Designing a minibinder against a chytrid EF-hand protein

The target is an EF-hand domain-containing protein from Chytridiomycota incertae sedis.

Target sequence: MATRIAVEDLLKATNFTRAELETVSKAFADLDPVNDKVDRAHFRDLLADTFNIDSSLIMDRIFRCFDLDADNYISHDEFVRGMAVFLKGTPEERQRFCFRVYDLNGDKYIVREEMYQMLKNCLVKGTDEDEDGVKELVDLVLKKLDEDKDGKVNETDWATAIAKENLLQEAFGPCLPSKKAALAYLANQPII

Starting binder: QKKLTKEQEKERSEYLIPLIIALARILPEKYAKLLMKIAKRNRPKEYEEVKKMLKKEKAAKKSQ

Co-folded model of the target and the binder:
Amino acid sequence: MATRIAVEDLLKATNFTRAELETVSKAFADLDPVNDKVDRAHFRDLLADTFNIDSSLIMDRIFRCFDLDADNYISHDEFVRGMAVFLKGTPEERQRFCFRVYDLNGDKYIVREEMYQMLKNCLVKGTDEDEDGVKELVDLVLKKLDEDKDGKVNETDWATAIAKENLLQEAFGPCLPSKKAALAYLANQPII
Amino acid sequence: QKKLTKEQEKERSEYLIPLIIALARILPEKYAKLLMKIAKRNRPKEYEEVKKMLKKEKAAKKSQ
């Protein structure tokens, strides 16, 4: 049986109002937790069905960003903390979250191959006709992002780049909810 | 995985349009043209909206 952090401590640790925390806690219960924890499958269904995040790779990365103690389950505390960033994060919190999602190897770098696969999956439908073109675009994007010219994008490079052009924070695939979806979820209303 | 619904397709377009614009802004003109060629082939609805928005932006700057 999992032990929850006190409501008052979660309110201090997040930017949720009490009403928003109650809504998120109810949403947690709706994911059919076992021993007060939600498994990967139910969490992935939430991401796909409610937030239209349709990449299996991205969904698994988001799950790992929520699962702080890496036990392959999301506790109530992890869900509330993760949702605070995911739904209501500051610009700084959102760009850091996206970096953590795109850091596919977990080594605090986004590398060329990761950028290529994600950008290809975003832009190209069906065929590999534009494969070389996408590779050229990735090389140029990497060159723009890699401030210290070491062939990788670290967290500082990322933060600097997103500060200049914040629309790039999801450049390699949707990993945050739309504003509409986030507001609807916190208001416990259907997304339209 | 699941086939995208109408709402999911709309949300995908709403994501892609600003992404393509942002990439076009940061890339040298040769590569912005390459991006637009790929977008035209793969995402023609989004391509047309991006083209319209970039033309409008250019006209607004010129009138300043």

All structures and changes in binding described here are computed predictions, not measurements.

1. L27F/I38W/R41Y is expected to weaken binding greatly relative to the starting binder, the initial reference. In that reference, binder loop residue Leu27 touches target Leu140, while in helix 2 Ile38 lies against target Asp130 and Gly133, and Arg41 pairs with target Glu129 and Asp130. The aromatic replacements may crowd this surface and sacrifice charge pairing, but the mutant cannot be placed reliably.

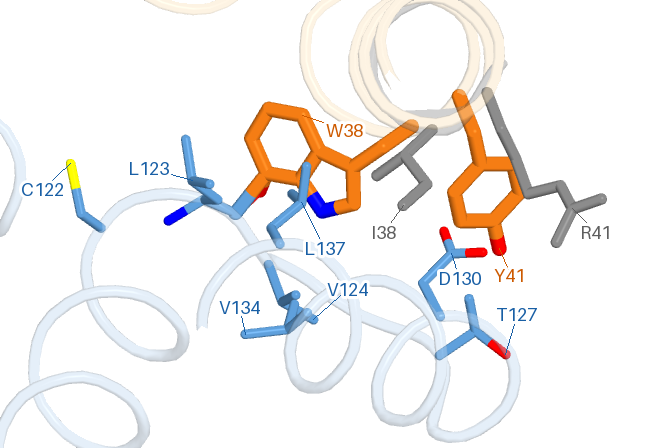
I38W and R41Y near target Leu123, Asp130 and Val134, with old side chains gray, new ones orange and target residues blue. Dashes in these pictures mark polar contacts in a single prediction; the text counts only contacts that most of the models share.

2. N42H seems not to matter for predicted binding. Like asparagine, histidine at this helix 2 position touches target Val124 and hydrogen-bonds to Asp130 and the Lys125 backbone. An added contact with target Glu129 brings no evident benefit, and the reference stands.

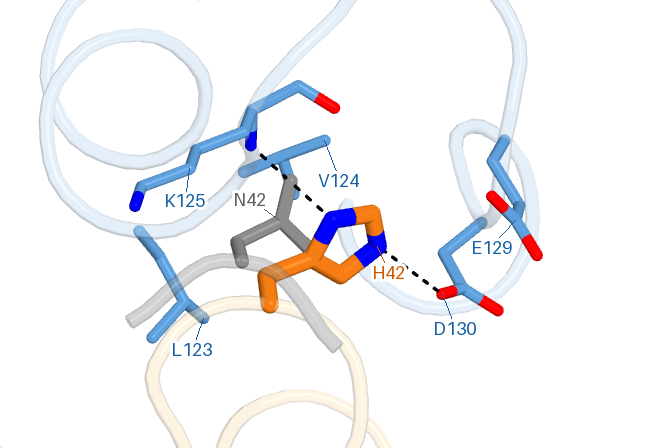
N42H beside target Val124, Lys125, Glu129 and Asp130.

3. If R12K/R41H/N42D is introduced, binding is predicted to weaken. Binder Arg12, in helix 1, originally pairs with target Asp54, while binder Arg41 and Asn42 both engage target Asp130. The new geometry is uncertain, but removing a positive charge and adding a negative one near that aspartate is plausibly unfavorable.

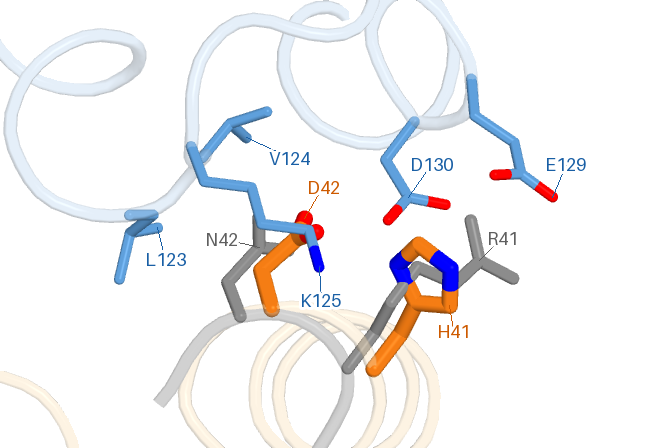
R41H and N42D near target Lys125, Glu129 and Asp130.

4. Under Y31I, the modelled interface becomes weaker. Isoleucine in helix 2 still touches target Leu140, as tyrosine does, but binder Pro28 loses its contact with that leucine. The smaller side chain may loosen local packing, which a new contact between binder Ile26 and target Glu165 apparently does not offset.

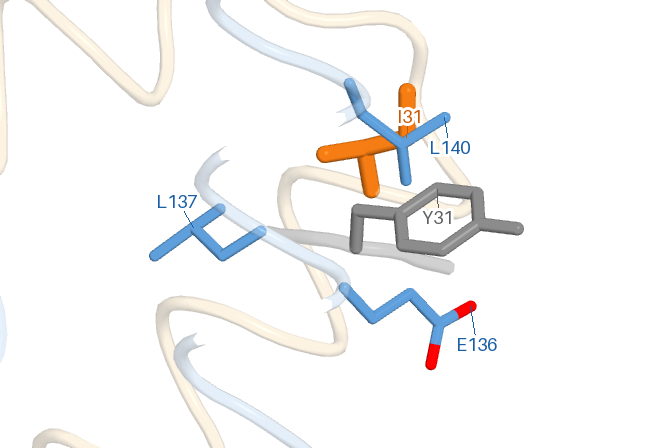
Y31I beside target Glu136, Leu137 and Leu140.

5. Variant R43S has lower predicted affinity than the reference. Binder Arg43, in the loop after helix 2, hydrogen-bonds to the backbone of target Cys122 and rests against Lys125 despite their like charges. Serine may be too short to do the same, although no dependable arrangement emerges to confirm this.

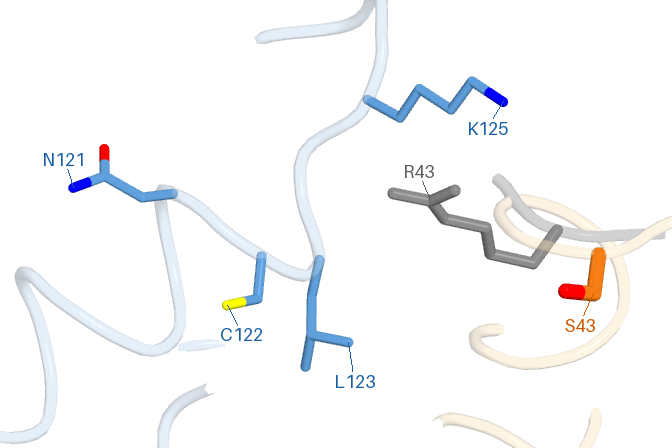
R43S near target Cys122 and Lys125.

6. The predicted effect of I26K/Y31I/N42Y is to weaken binding sharply. In the reference, binder Ile26 at the end of helix 1 meets target Leu168, Tyr31 meets target Leu140, and Asn42 bonds to a target loop. The mutant's placement is unresolved. Y31I is unfavorable alone, and charge at 26 or bulk at 42 may add to the cost.

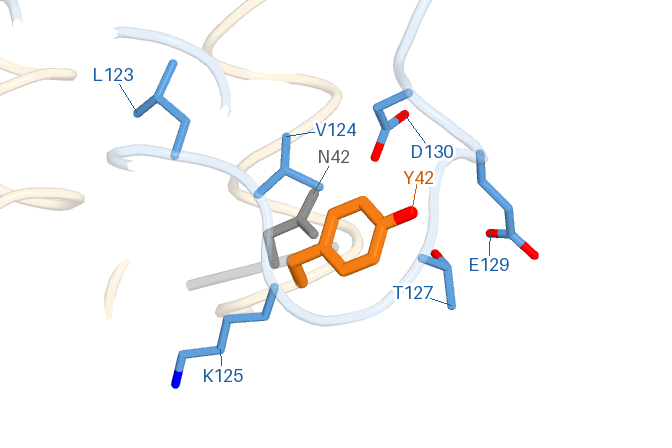
N42Y, laid onto the earlier design's pose, near target Val124, Lys125 and Asp130.

7. E11Q/L27M/I38Y is expected to weaken binding. Binder Glu11 in helix 1 originally hydrogen-bonds to target Asn52 and Ser178, while Leu27 and Ile38 cover target Leu140 and Gly133, respectively. Tyrosine may fit poorly so near the target backbone, but without a trustworthy complex the three effects remain obscure.

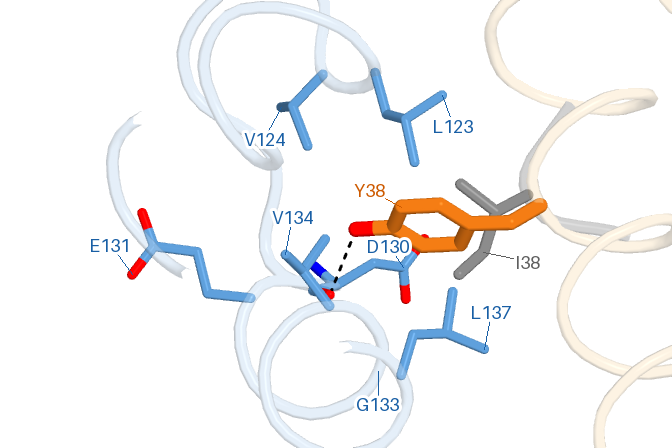
I38Y near target Asp130, Gly133 and Val134.

8. Y15S/I38A/R43N seems to hurt predicted binding badly. Binder Tyr15 in helix 1 lies among target Cys122, Glu170, Gly173 and Pro174, and bonds to the backbone there. Shortening it along with binder Ile38 and Arg43 probably strips packing from several sites, though the new contacts cannot be established.

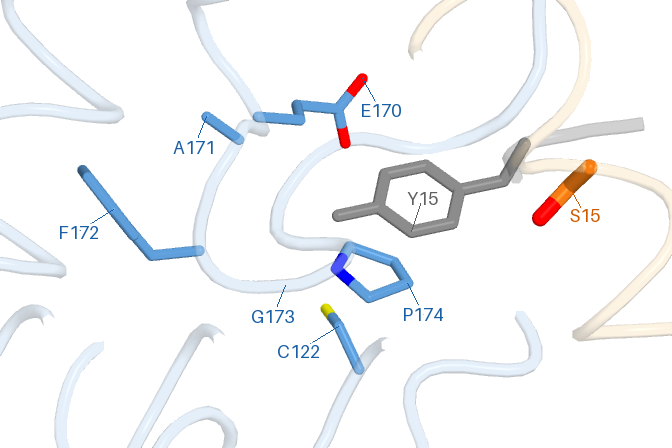
Y15S, laid onto the earlier design's pose, near target Cys122, Glu170 and Pro174.

9. If R25K/I26Q/N42E is introduced, binding is predicted to weaken greatly. The reference pairs binder Arg25 in helix 1 with target Glu165 and sets Ile26 against target Leu168. No clear binding arrangement emerges for the mutant. Glutamine may be too polar for that leucine, and binder Glu42 may repel target Asp130.

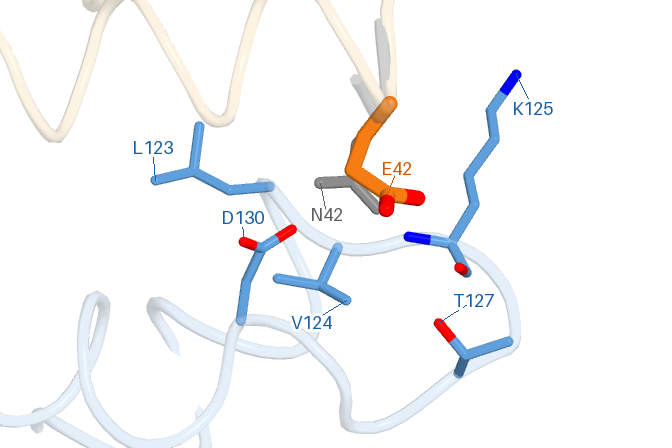
N42E, laid onto the earlier design's pose, near target Lys125 and Asp130.

10. Under Y15R, the modelled interface becomes stronger. Arginine gives up tyrosine's bonds to the backbone of target Glu170 and Gly173, but still touches Pro174, forms a salt bridge with Glu170 and bonds to the Leu176 backbone. Binder Arg12 also gains a hydrogen bond to target Asn52. These polar contacts probably explain the gain, and this design becomes the reference.

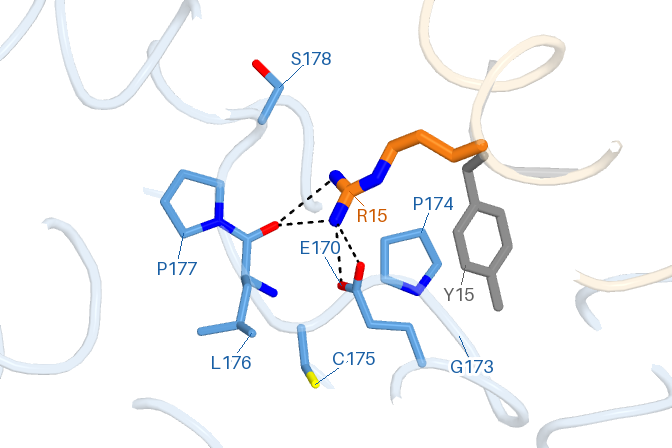
Y15R beside target Glu170, Pro174 and Leu176.

11. Variant I38Q has far lower predicted affinity than the reference. There, binder Ile38 fits against target Asp130, Gly133 and Val134. The mutant cannot be positioned with confidence, which suggests that a flexible polar amide is a poor substitute for compact hydrophobic packing here.

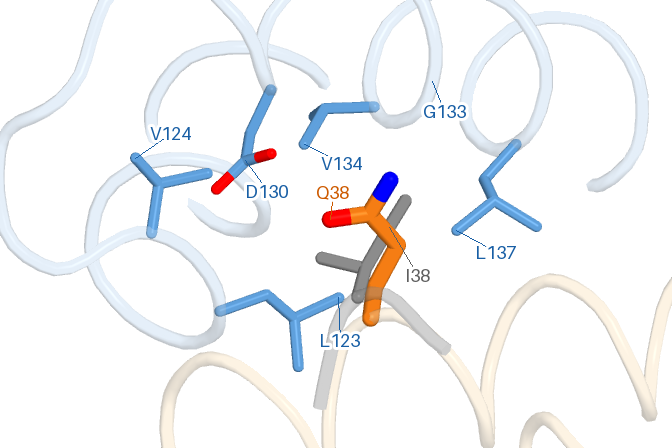
I38Q near target Asp130, Gly133 and Val134.

12. The predicted effect of K2R/A22G/N42H is to strengthen binding. Near the binder's amino terminus, Lys2 has no steady partner, whereas Arg2 forms salt bridges with target Asp45 and Asp49 and touches Ala48. Gly22 in helix 1 loses most of alanine's packing, but binder Ile21 and Leu23 gain contacts with target Leu167 and Leu168, respectively. His42 preserves asparagine's interactions and is neutral alone in design 2, so the other mutations are likelier contributors. All three pass into the new reference.

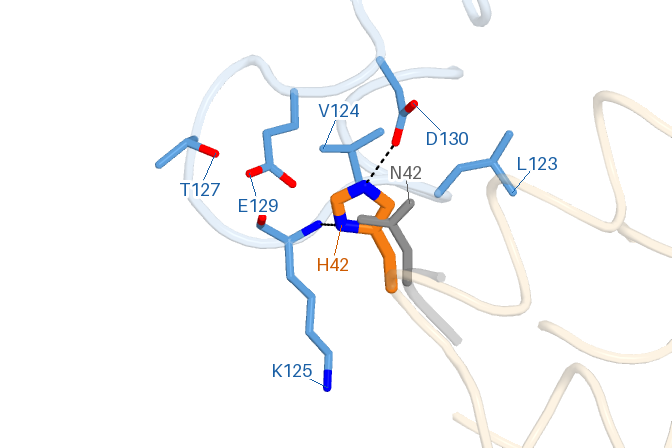
N42H beside target Val124, Lys125 and Asp130.

13. G22A/L23D/L34V is expected to weaken binding greatly. Binder Ala22 regains contact with target Leu167, but Asp23 only grazes target Leu168, which leucine covers, and Val34 in helix 2 no longer reaches target Glu136. Farther away, binder Arg2 loses target Ala48 and Asp49. A carboxylate facing a hydrophobic patch is a likely liability, although its effect is not isolated.

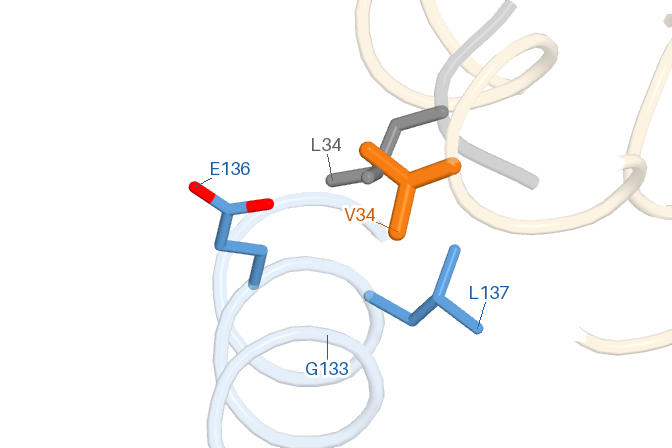
L34V beside target Gly133, Glu136 and Leu137.

14. R2W/L16M/L35W seems to hurt predicted binding severely. Binder Trp2 trades arginine's salt bridges for packing against target Arg44, Ala48 and Met59. Met16 in helix 1 settles against target Cys122 and Leu123, and Trp35 in helix 2 adds target Leu119, but binder His42 and Arg43 lose their hold on target Lys125. The extra packing apparently cannot repay these losses.

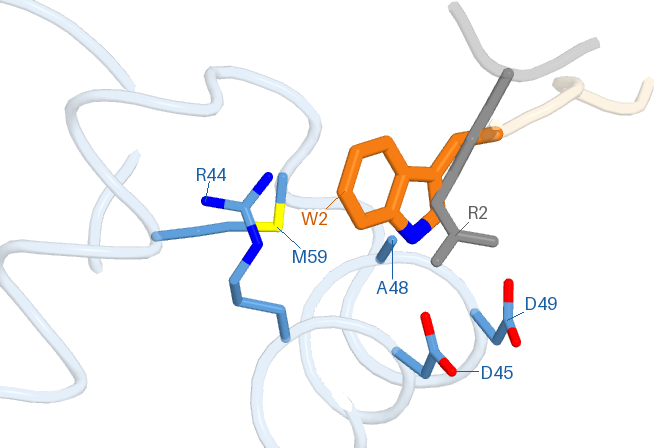
R2W near target Arg44, Asp45, Ala48, Asp49 and Met59.

15. If R12K/L27E/R43V is introduced, binding is predicted to stay about the same. The binder shifts, and its Lys12 keeps the salt bridge to target Asp54 while exchanging Asn52 for backbone bonds to Asn121 and Leu123. Binder Glu27 still touches target Leu140 and pairs with Lys143. However, binder Val43 makes no lasting contact, and Arg2 loses target Ala48 and Asp49. Gains and losses appear to cancel, and the reference stands.

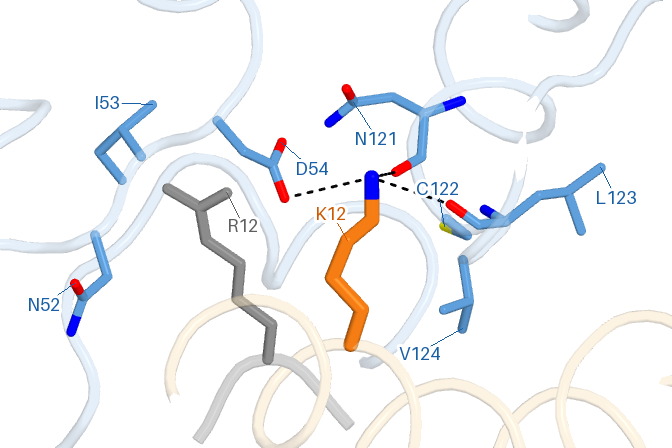
R12K near target Asn52, Asp54, Asn121 and Leu123.

16. Under E11D/R12M/L19A, the modelled interface becomes stronger. All three helix 1 positions shed contacts: Asp11 keeps target Asn52 but loses Ser178, Met12 rests on target Asn52 without the salt bridge to Asp54, and Ala19 keeps target Ala171 but loses Cys122. Meanwhile, binder Arg15 gains a bond to the target Phe51 backbone, and binder Leu23 reaches target Ala171. The helix may seat better, but the contacts do not clearly explain the gain. This design becomes the reference.

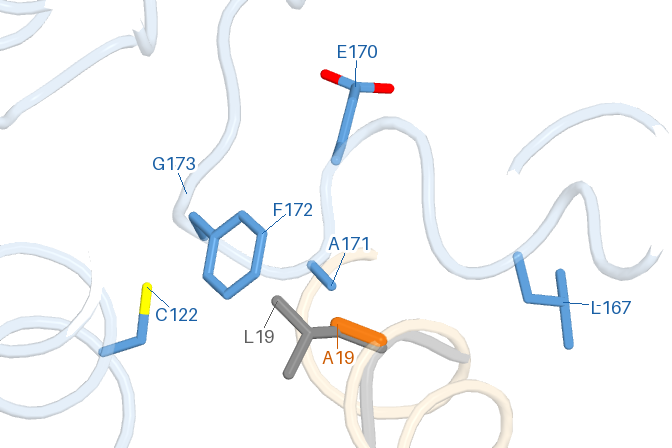
L19A near target Cys122, Leu167 and Ala171.

17. Variant K56A roughly matches the reference in predicted affinity. Neither lysine nor alanine at this helix 3 position steadily contacts the target, which probably explains the indifference. The mutation is not retained.

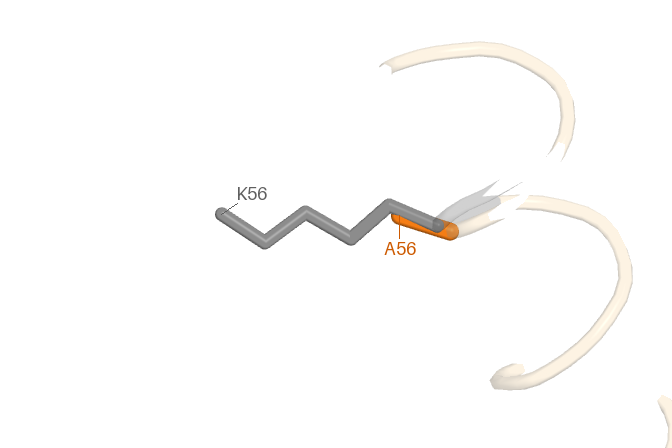
K56A, with no target residue close enough to be drawn.

18. The predicted effect of P18A/I26V/Y31K is to leave binding much as it is. Binder Ala18 in helix 1 largely loses proline's contact with target Leu167, while Val26 preserves packing against target Glu165 and Leu168. Binder Lys31 still touches target Leu140 and adds a salt bridge to Glu136, perhaps offsetting the separation of binder Pro28 from that leucine. The reference stands.

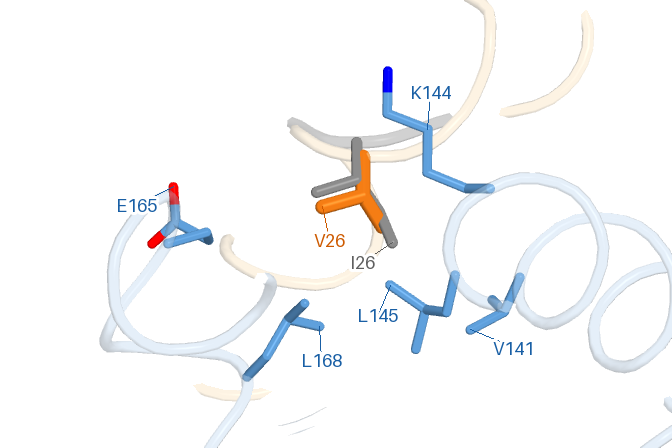
I26V near target Val141, Glu165 and Leu168.

The best overall is design 16, which carries K2R/E11D/R12M/Y15R/L19A/A22G/N42H. Its interface is confidently modelled, and it is predicted to bind far better than the starting binder.

Final binder: QRKLTKEQEKDMSERLIPAIIGLARILPEKYAKLLMKIAKRHRPKEYEEVKKMLKKEKAAKKSQ

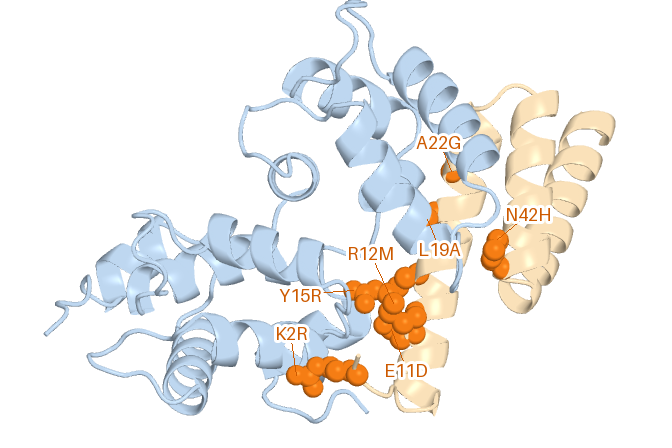
The final complex, with the target pale blue, the binder pale orange and side chains that differ from the start as orange spheres.

The predictions favor a hydrophobic center bordered by polar contacts. Binder Ile21, Leu23 and Ile26 cover target Leu167 and Leu168, while binder Leu27, Tyr31, Leu34 and Leu35 cover target Leu123, Leu137 and Leu140. Single mutations support isoleucine over glutamine at binder position 38 and tyrosine over isoleucine at 31, although lysine at 31 is tolerated in combination.

Around this center, the predictions favor arginine at binder positions 15 and 43, where it reaches the target backbone, and asparagine or histidine at 42. Binder Arg2, Arg25 and Arg41 pair with acidic target residues, though the evidence for them comes from combined mutations. The same caution applies to small residues at 19 and 22 and to binder Asp11 and Met12. The salt bridge to target Asp54 appears dispensable.

The predictions argue against serine at binder position 43 and, less directly, against aromatic bulk at 38, acidic residues at 23 or 42, and added packing that comes at the expense of salt bridges and backbone hydrogen bonds.